# Nanobody design against a LuxR family transcriptional regulator

The target is a LuxR family transcriptional regulator, possibly a single domain of it.

Target sequence: MMRKLPNLTENFLGRAIAALETDAFAGLFFQWLMRCYEIDNTTMLAYFQNRPPELLFSHAQEKRVHEKLEDDYLTGAYLLDPFHALHIERAPEGLYRMRDIAPDQFTRNEYFSAYYRRTTLIDEVAYVAYPSEGVSVHVCLGRDASSGRVFSSRDMERAEQIAPIACALAARHWSNLRSTGDFRDSAVTEALQKRMEQEHGVALTGRQAEIALLILKGHSSASIAMRLEISPQTVKVFRKQLYRKCEISSQAELFSLMMPMLSSLEF

Starting nanobody, numbered sequentially rather than by an antibody scheme: EVQLVESGGGQVETGGSLRLSCQASGSLDGINFMAWFRQRPGKEREFVATILIVDGYTTYGSSVKGRFTISRDNAKSTVYLQMNSLKPEDTAVYYCYALADFELSWGQGTQVTVSS

Predicted complex (target, then binder):
Amino acid sequence: MMRKLPNLTENFLGRAIAALETDAFAGLFFQWLMRCYEIDNTTMLAYFQNRPPELLFSHAQEKRVHEKLEDDYLTGAYLLDPFHALHIERAPEGLYRMRDIAPDQFTRNEYFSAYYRRTTLIDEVAYVAYPSEGVSVHVCLGRDASSGRVFSSRDMERAEQIAPIACALAARHWSNLRSTGDFRDSAVTEALQKRMEQEHGVALTGRQAEIALLILKGHSSASIAMRLEISPQTVKVFRKQLYRKCEISSQAELFSLMMPMLSSLEF
Amino acid sequence: EVQLVESGGGQVETGGSLRLSCQASGSLDGINFMAWFRQRPGKEREFVATILIVDGYTTYGSSVKGRFTISRDNAKSTVYLQMNSLKPEDTAVYYCYALADFELSWGQGTQVTVSS
């Protein structure tokens, strides 16, 4: 005779499976996730190669946590989000935590101040799944000020345990999403170079634009050096050249200059 | 790590007012938000109020909205909770907390007692 556990996780999972490929799925999927561990909010997003991300579903008790989602995030701020970097890098399917993947200076940069400090987010994870070529679906789950808590060790164990199921459901449900064209790591850099020349008469090299994006994402000179496989001293020289070309002296000025461009990029 | 010290608790009659203070170590500049929770006897923690440091945006729990006001004084690195029209069910230990650099910090708590 099997010991009766709270069957609500199994019952909610069954309801989510039954709702696959229907409009009811995302809500039932979120209800199942909330039965598995402590979660305050969700944003389910699709990322593409050649178009802005698409909001698939969102829910939060605390409305401020998602207030800037459509106006700021989906139009351009996503390009600086560590979770979006997982899409660009084609990270393995699974569970990721913001505090584990964020660049080393992420909490000290202007993007963090301009976007994340305008939310009440405390802790955030994402299931990353690949429903089709060039598309990833990120089931982002957060803790916010409404609970005043982080994900506990128990929450993280449960989140990891169910990751294969969560990713499989997301990939199956959104399997009809399509991305056009091939992804290129340089597409954002090339668009930024073009916009800088057109709008400011500034001709950035590809390396200078690449370094600019890494600075905006919150990477230190040491982190940039590792990613680009050059010395930290070389990065410092490129930073000086970049700042001189742009006629700026600080990271805050770089953000003010480039964030409006990122928010309106077409590529 | 941010250190938080609450003060201002005490005993007050129904309908009265109290102001709680929460002083943070160092500048508020590194803090995303500060908030108040309370724990009534035998109950789980209950969200009371939040203030975002970047722009002063505030939110309130439904049980206190319209009666309590959260505010800040950046020069003193302090967040306040003005509690008006107090009721016996507001009796609790009130905790301040802050989020900075992905880390939560909690104060020690201050007792508020509302007598009939």

All structures and binding effects here are computed, and none comes from an experiment.

## 1. Y97R

Y97R, in the binder's CDR3, scores far below the starting design. Y97 hydrogen-bonds to the backbone of target A145 and lies against target G148, while the arginine variant cannot be placed reliably. A flexible, charged side chain is probably a poor substitute for a flat ring against this loop.

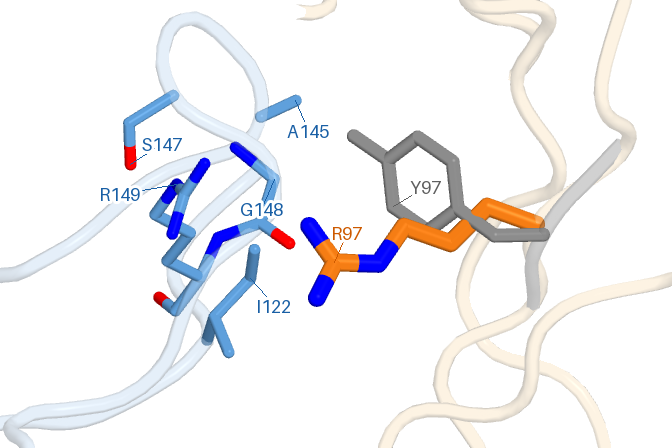
Y97R laid onto the starting pose near target A145 and G148, with the old side chain gray, the new one orange and target residues blue. Throughout, dashed lines are the polar contacts of just the one model drawn; the description keeps to bonds found in a majority of the models.

## 2. L99M

With L99M in CDR3, predicted affinity falls. Both side chains rest against target I122, so the contacts do not explain the loss. Branched leucine may simply fit there better than the more flexible methionine. The starting design remains the current lead.

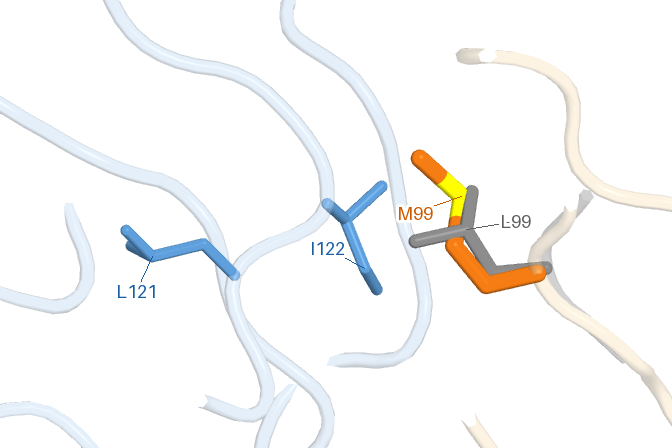
L99M beside target L121 and I122.

## 3. G30A and D55Y

The variant combining G30A in CDR1 with D55Y in CDR2 comes out behind in the prediction. Binder position 30 only grazes target R117 with either residue. D55, however, forms salt bridges with target R64 and R118. Tyrosine gives these up, instead lying against target S113, R117 and R118 and hydrogen-bonding to the S113 backbone. Binder V54 also loses touch with R118.

Removing a negative charge from among arginines is the likelier cause, although the changes are not tested separately. Neither is kept.

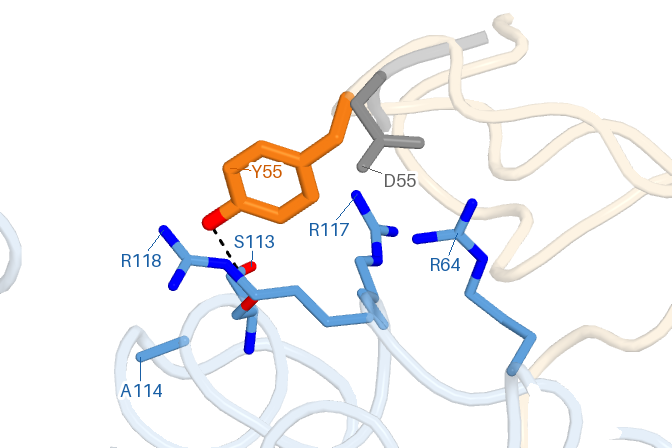
D55Y among target R64, S113, R117 and R118.

## 4. G30D and D101V

G30D in CDR1 and D101V in CDR3 together give a predicted gain. D30 makes no lasting contact with the target. At binder position 101, a hydrogen bond to target T107 gives way to nonpolar contact with both T107 and F112. Elsewhere, binder T59 loses its hydrogen bond and packing with target E62, and binder F102 no longer rests on T107.

Valine plausibly suits a surface next to an aromatic ring better than aspartate does, but the credit belongs to the pair. Both changes enter the current lead.

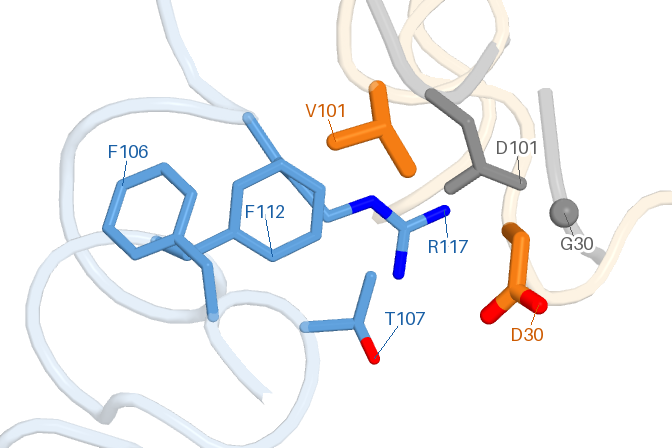
D101V and G30D, shown with target T107, F112 and R117.

## 5. L52N

L52N in CDR2 is expected to be a much weaker binder than the current lead. L52 sits against target R64 and R118, and with asparagine the prediction finds no dependable binding arrangement. Arginine has a long hydrocarbon stem beneath its charged tip, which leucine may cover better than a polar amide can.

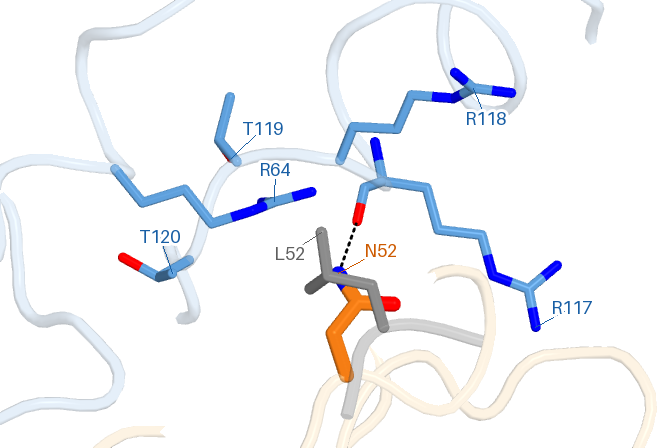
L52N near target R64, R118 and T120.

## 6. L52W

A large predicted loss follows L52W. The leucine's contacts with target R64 and R118 again give way to an uncertain complex. Tryptophan offers plenty of nonpolar surface, so its failure suggests that size and shape matter here too.

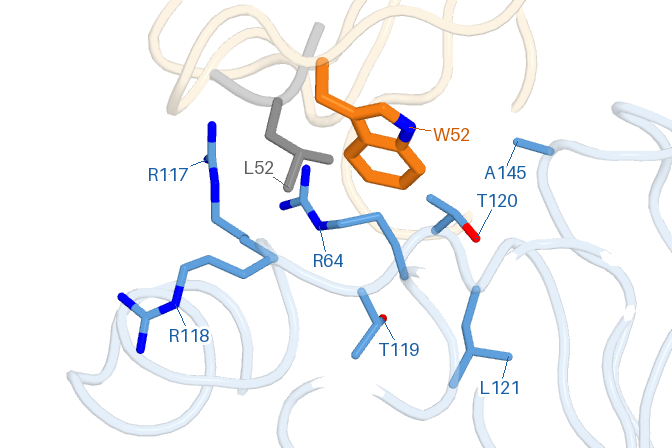
L52W with target R64 and the stretch from R117 to L121.

## 7. F102L and L104F

Making F102L and L104F together in CDR3 puts the variant far behind in the prediction. In the current lead, F102 nestles among target M98, R99, A102 and F106, and its backbone hydrogen-bonds to R99. Binder L104 meets target I122, R149 and V150.

The swap keeps the loop's composition but yields no trustworthy model of the complex. Each site may need its own shape, though this variant cannot show which change matters.

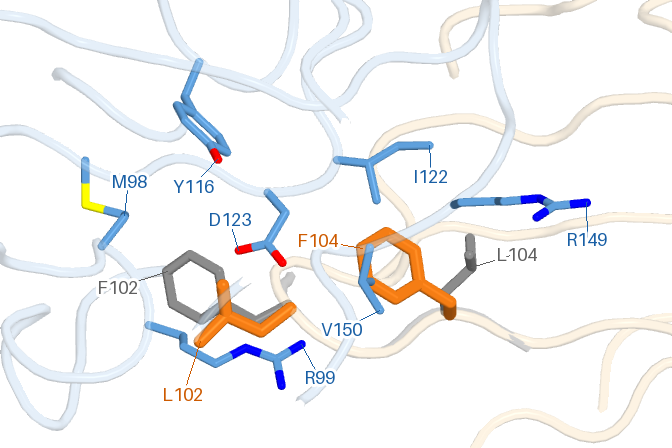
F102L and L104F laid onto the current lead's pose near target M98, R99, I122 and V150.

## 8. F102L

F102L alone also scores far below the current lead. Leucine only brushes target R99, A102 and Y116, losing the ring's close fit and the backbone hydrogen bond. Added contacts of binder L52 with target T120, and of binder T59 with target E62, do not compensate.

Leucine appears too small or wrongly shaped for this site. This change could account for the previous result by itself, leaving the effect of L104F unknown.

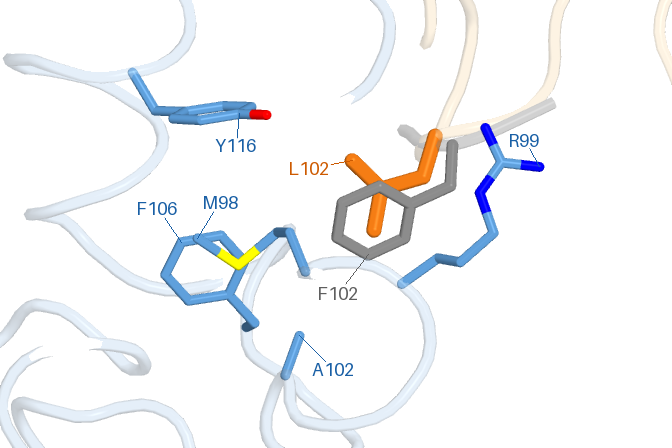
F102L among target M98, R99, A102, F106 and Y116.

## 9. L52D

Predicted affinity falls sharply with L52D. Aspartate replaces the leucine's packing with salt bridges to target R64 and R117, and the nanobody shifts on the target. Binder D30 now pairs with target R108, binder F47 meets target S146, and binder Y57 hydrogen-bonds to target E62. Meanwhile, binder D29 and I31 lose their backbone hydrogen bonds to R117, and binder F33 leaves target I122.

The new charge pairs seem not to repay the disruption. Nearby arginines are not reason enough to make a position acidic.

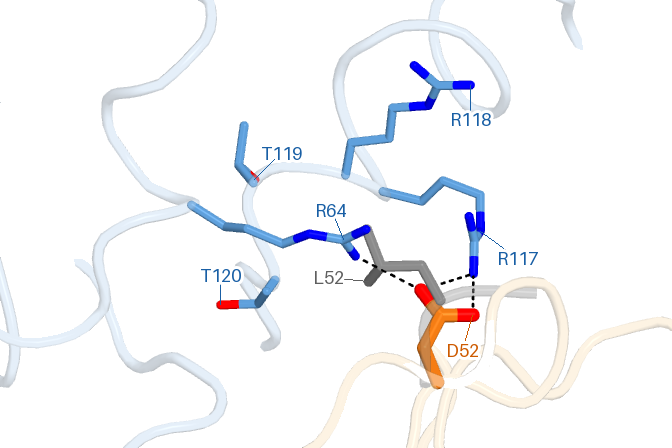
L52D beside target R64, R117 and R118.

## 10. N32I

N32I in CDR1 comes out far behind in the prediction. N32 lies against target F112, which might seem to invite a hydrophobic residue, yet the isoleucine variant has no well-defined placement. Branching close to the backbone may disturb the loop, but the contacts do not establish a cause.

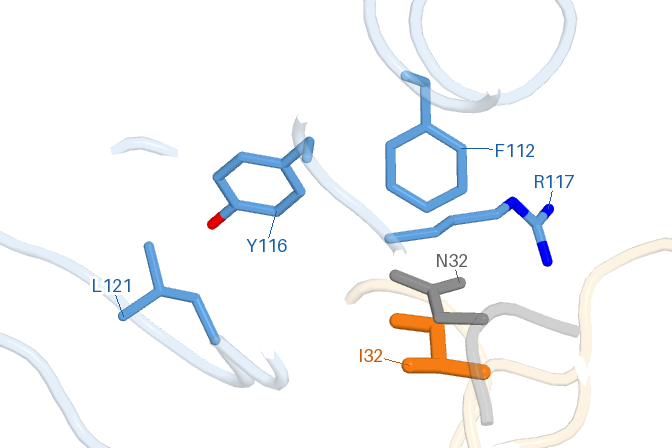
N32I near target F112, Y116 and R117.

## 11. F102P

The F102P variant is expected to be a weaker binder than the current lead. Proline keeps no consistent contact with the target site that the ring occupies. Binder I31 loses its backbone hydrogen bond to target R117, and binder V101 leaves target T107. Binder N32 gains a hydrogen bond to the backbone of target Y116, while binder Y97 switches its own from the backbone of target A145 to that of G148.

Losing the ring again appears costly. The contacts do not clearly explain why proline costs less than leucine.

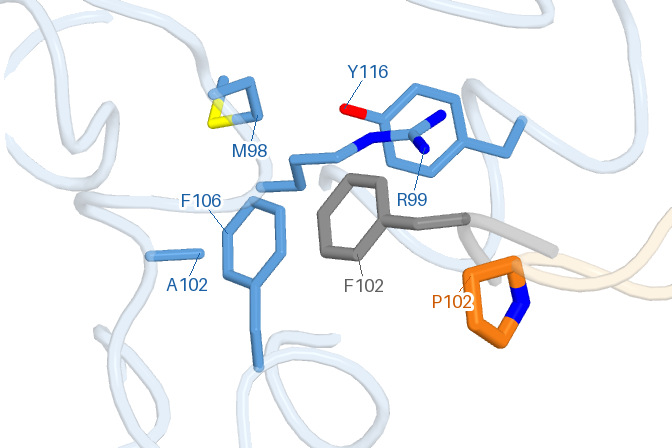
F102P with target M98, R99, A102 and F106.

## 12. I31L and L52I

Predicted affinity rises with I31L in CDR1 and L52I in CDR2. Binder position 31 keeps its backbone hydrogen bond to target R117. I52 retains the contacts with target R64 and R118 and also reaches T119 and T120.

Unlike asparagine, aspartate or tryptophan, isoleucine preserves leucine's size and nonpolar character, and its different branching may fit more snugly. A contribution from I31L cannot be excluded. The current lead takes both changes.

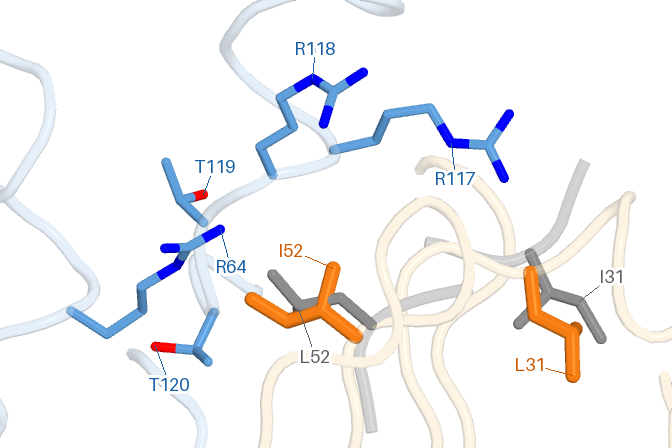
L52I and I31L, shown with target R64 and R117 through T120.

## 13. L31F and T59S

L31F in CDR1 with T59S in CDR2 scores about level with the current lead. F31 maintains the hydrogen bond to target R117, as expected of a contact made through the binder's backbone. S59 hydrogen-bonds to target E62, where threonine only skims E62 and R64.

The added bond brings no evident benefit, unless the two changes offset each other. Neither is carried forward.

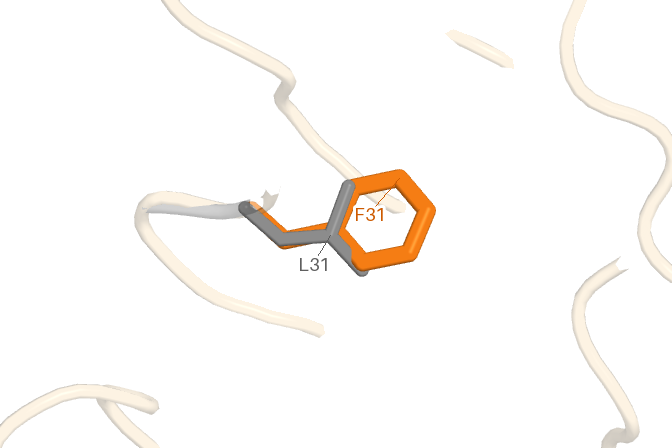
L31F, with no target residue close enough to be drawn.

## 14. N32I and F102Y

Pairing N32I in CDR1 with F102Y in CDR3 brings a large predicted loss. In the current lead, N32 touches target F112 and R117, and F102 sits among target M98, R99, A102 and F106. The variant cannot be positioned with any certainty.

N32I does similar damage alone in variant 10, so this result does not reveal whether position 102 tolerates tyrosine's hydroxyl.

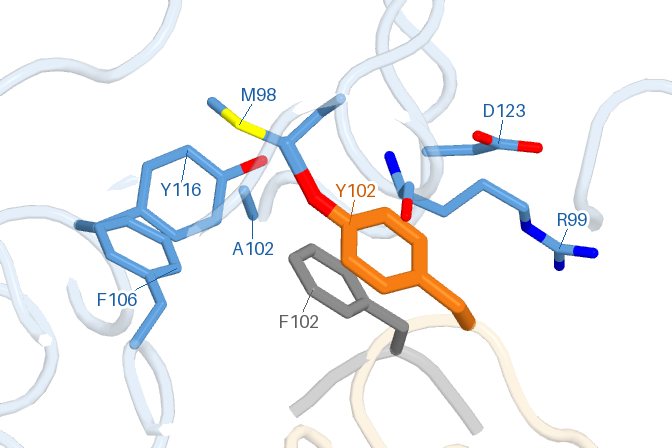
F102Y among target M98, R99, F106 and Y116.

## 15. F33H

F33H in CDR1 scores above the current lead. F33 contacts target T120, I122 and A145, whereas histidine keeps only T120. Neighbors take up the other sites: binder T50 meets A145, and binder Y97 meets I122 while losing its hydrogen bond to the A145 backbone.

The smaller, more polar ring may suit the threonine and leave those neighbors room to settle. The change is kept.

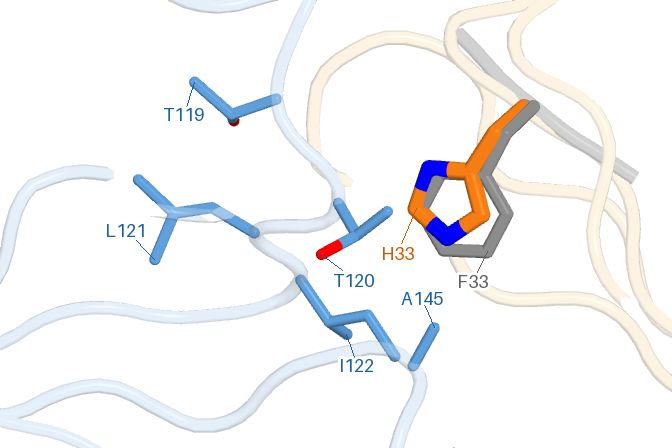
F33H near target T120, I122 and A145.

## The resulting design

Variant 15 is the best overall, carrying G30D, I31L, F33H, L52I and D101V. It is expected to be a much stronger binder than the start, and its interface is modelled with confidence.

Final sequence: EVQLVESGGGQVETGGSLRLSCQASGSLDDLNHMAWFRQRPGKEREFVATIIIVDGYTTYGSSVKGRFTISRDNAKSTVYLQMNSLKPEDTAVYYCYALAVFELSWGQGTQVTVSS

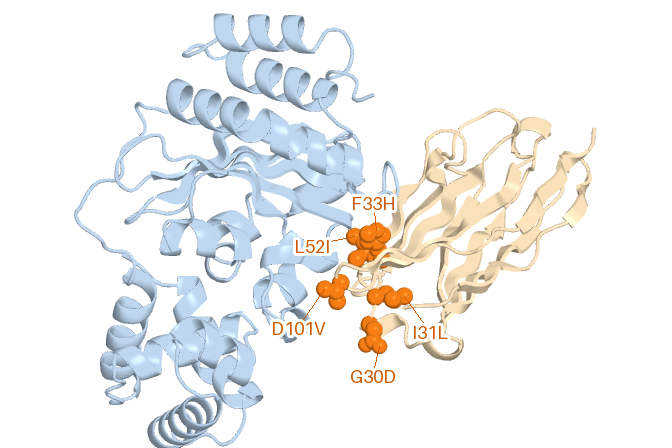
The whole final complex, with the target pale blue, the binder pale orange and side chains that differ from the start as orange spheres.

## What the predictions favor

Around target R64 and R118, the predictions favor a medium-sized aliphatic residue at binder position 52 and aspartate at 55, flanked by V54 and Y57. Target R117 is held through the backbone of binder D29 and L31, and the side chain at 31 appears fairly free to vary.

CDR3 supplies much of the nonpolar contact. Phenylalanine is favored at 102, against target M98, R99, A102, F106 and Y116. Binder Y97, L99 and L104 gather around target I122, and V101, gained alongside G30D, covers target T107 and F112. In CDR1, asparagine is preferred to isoleucine at 32, and histidine to phenylalanine at 33. Framework residues F37, F47 and W106, never varied here, rest against the target loop from A145 to G148.

The predictions argue against polar, acidic or bulky residues at binder position 52, removing the ring at 102, arginine at 97, methionine at 99 and, less certainly, giving up the charge at 55. A new hydrogen bond or salt bridge is no assurance of a predicted gain, especially when it displaces close packing.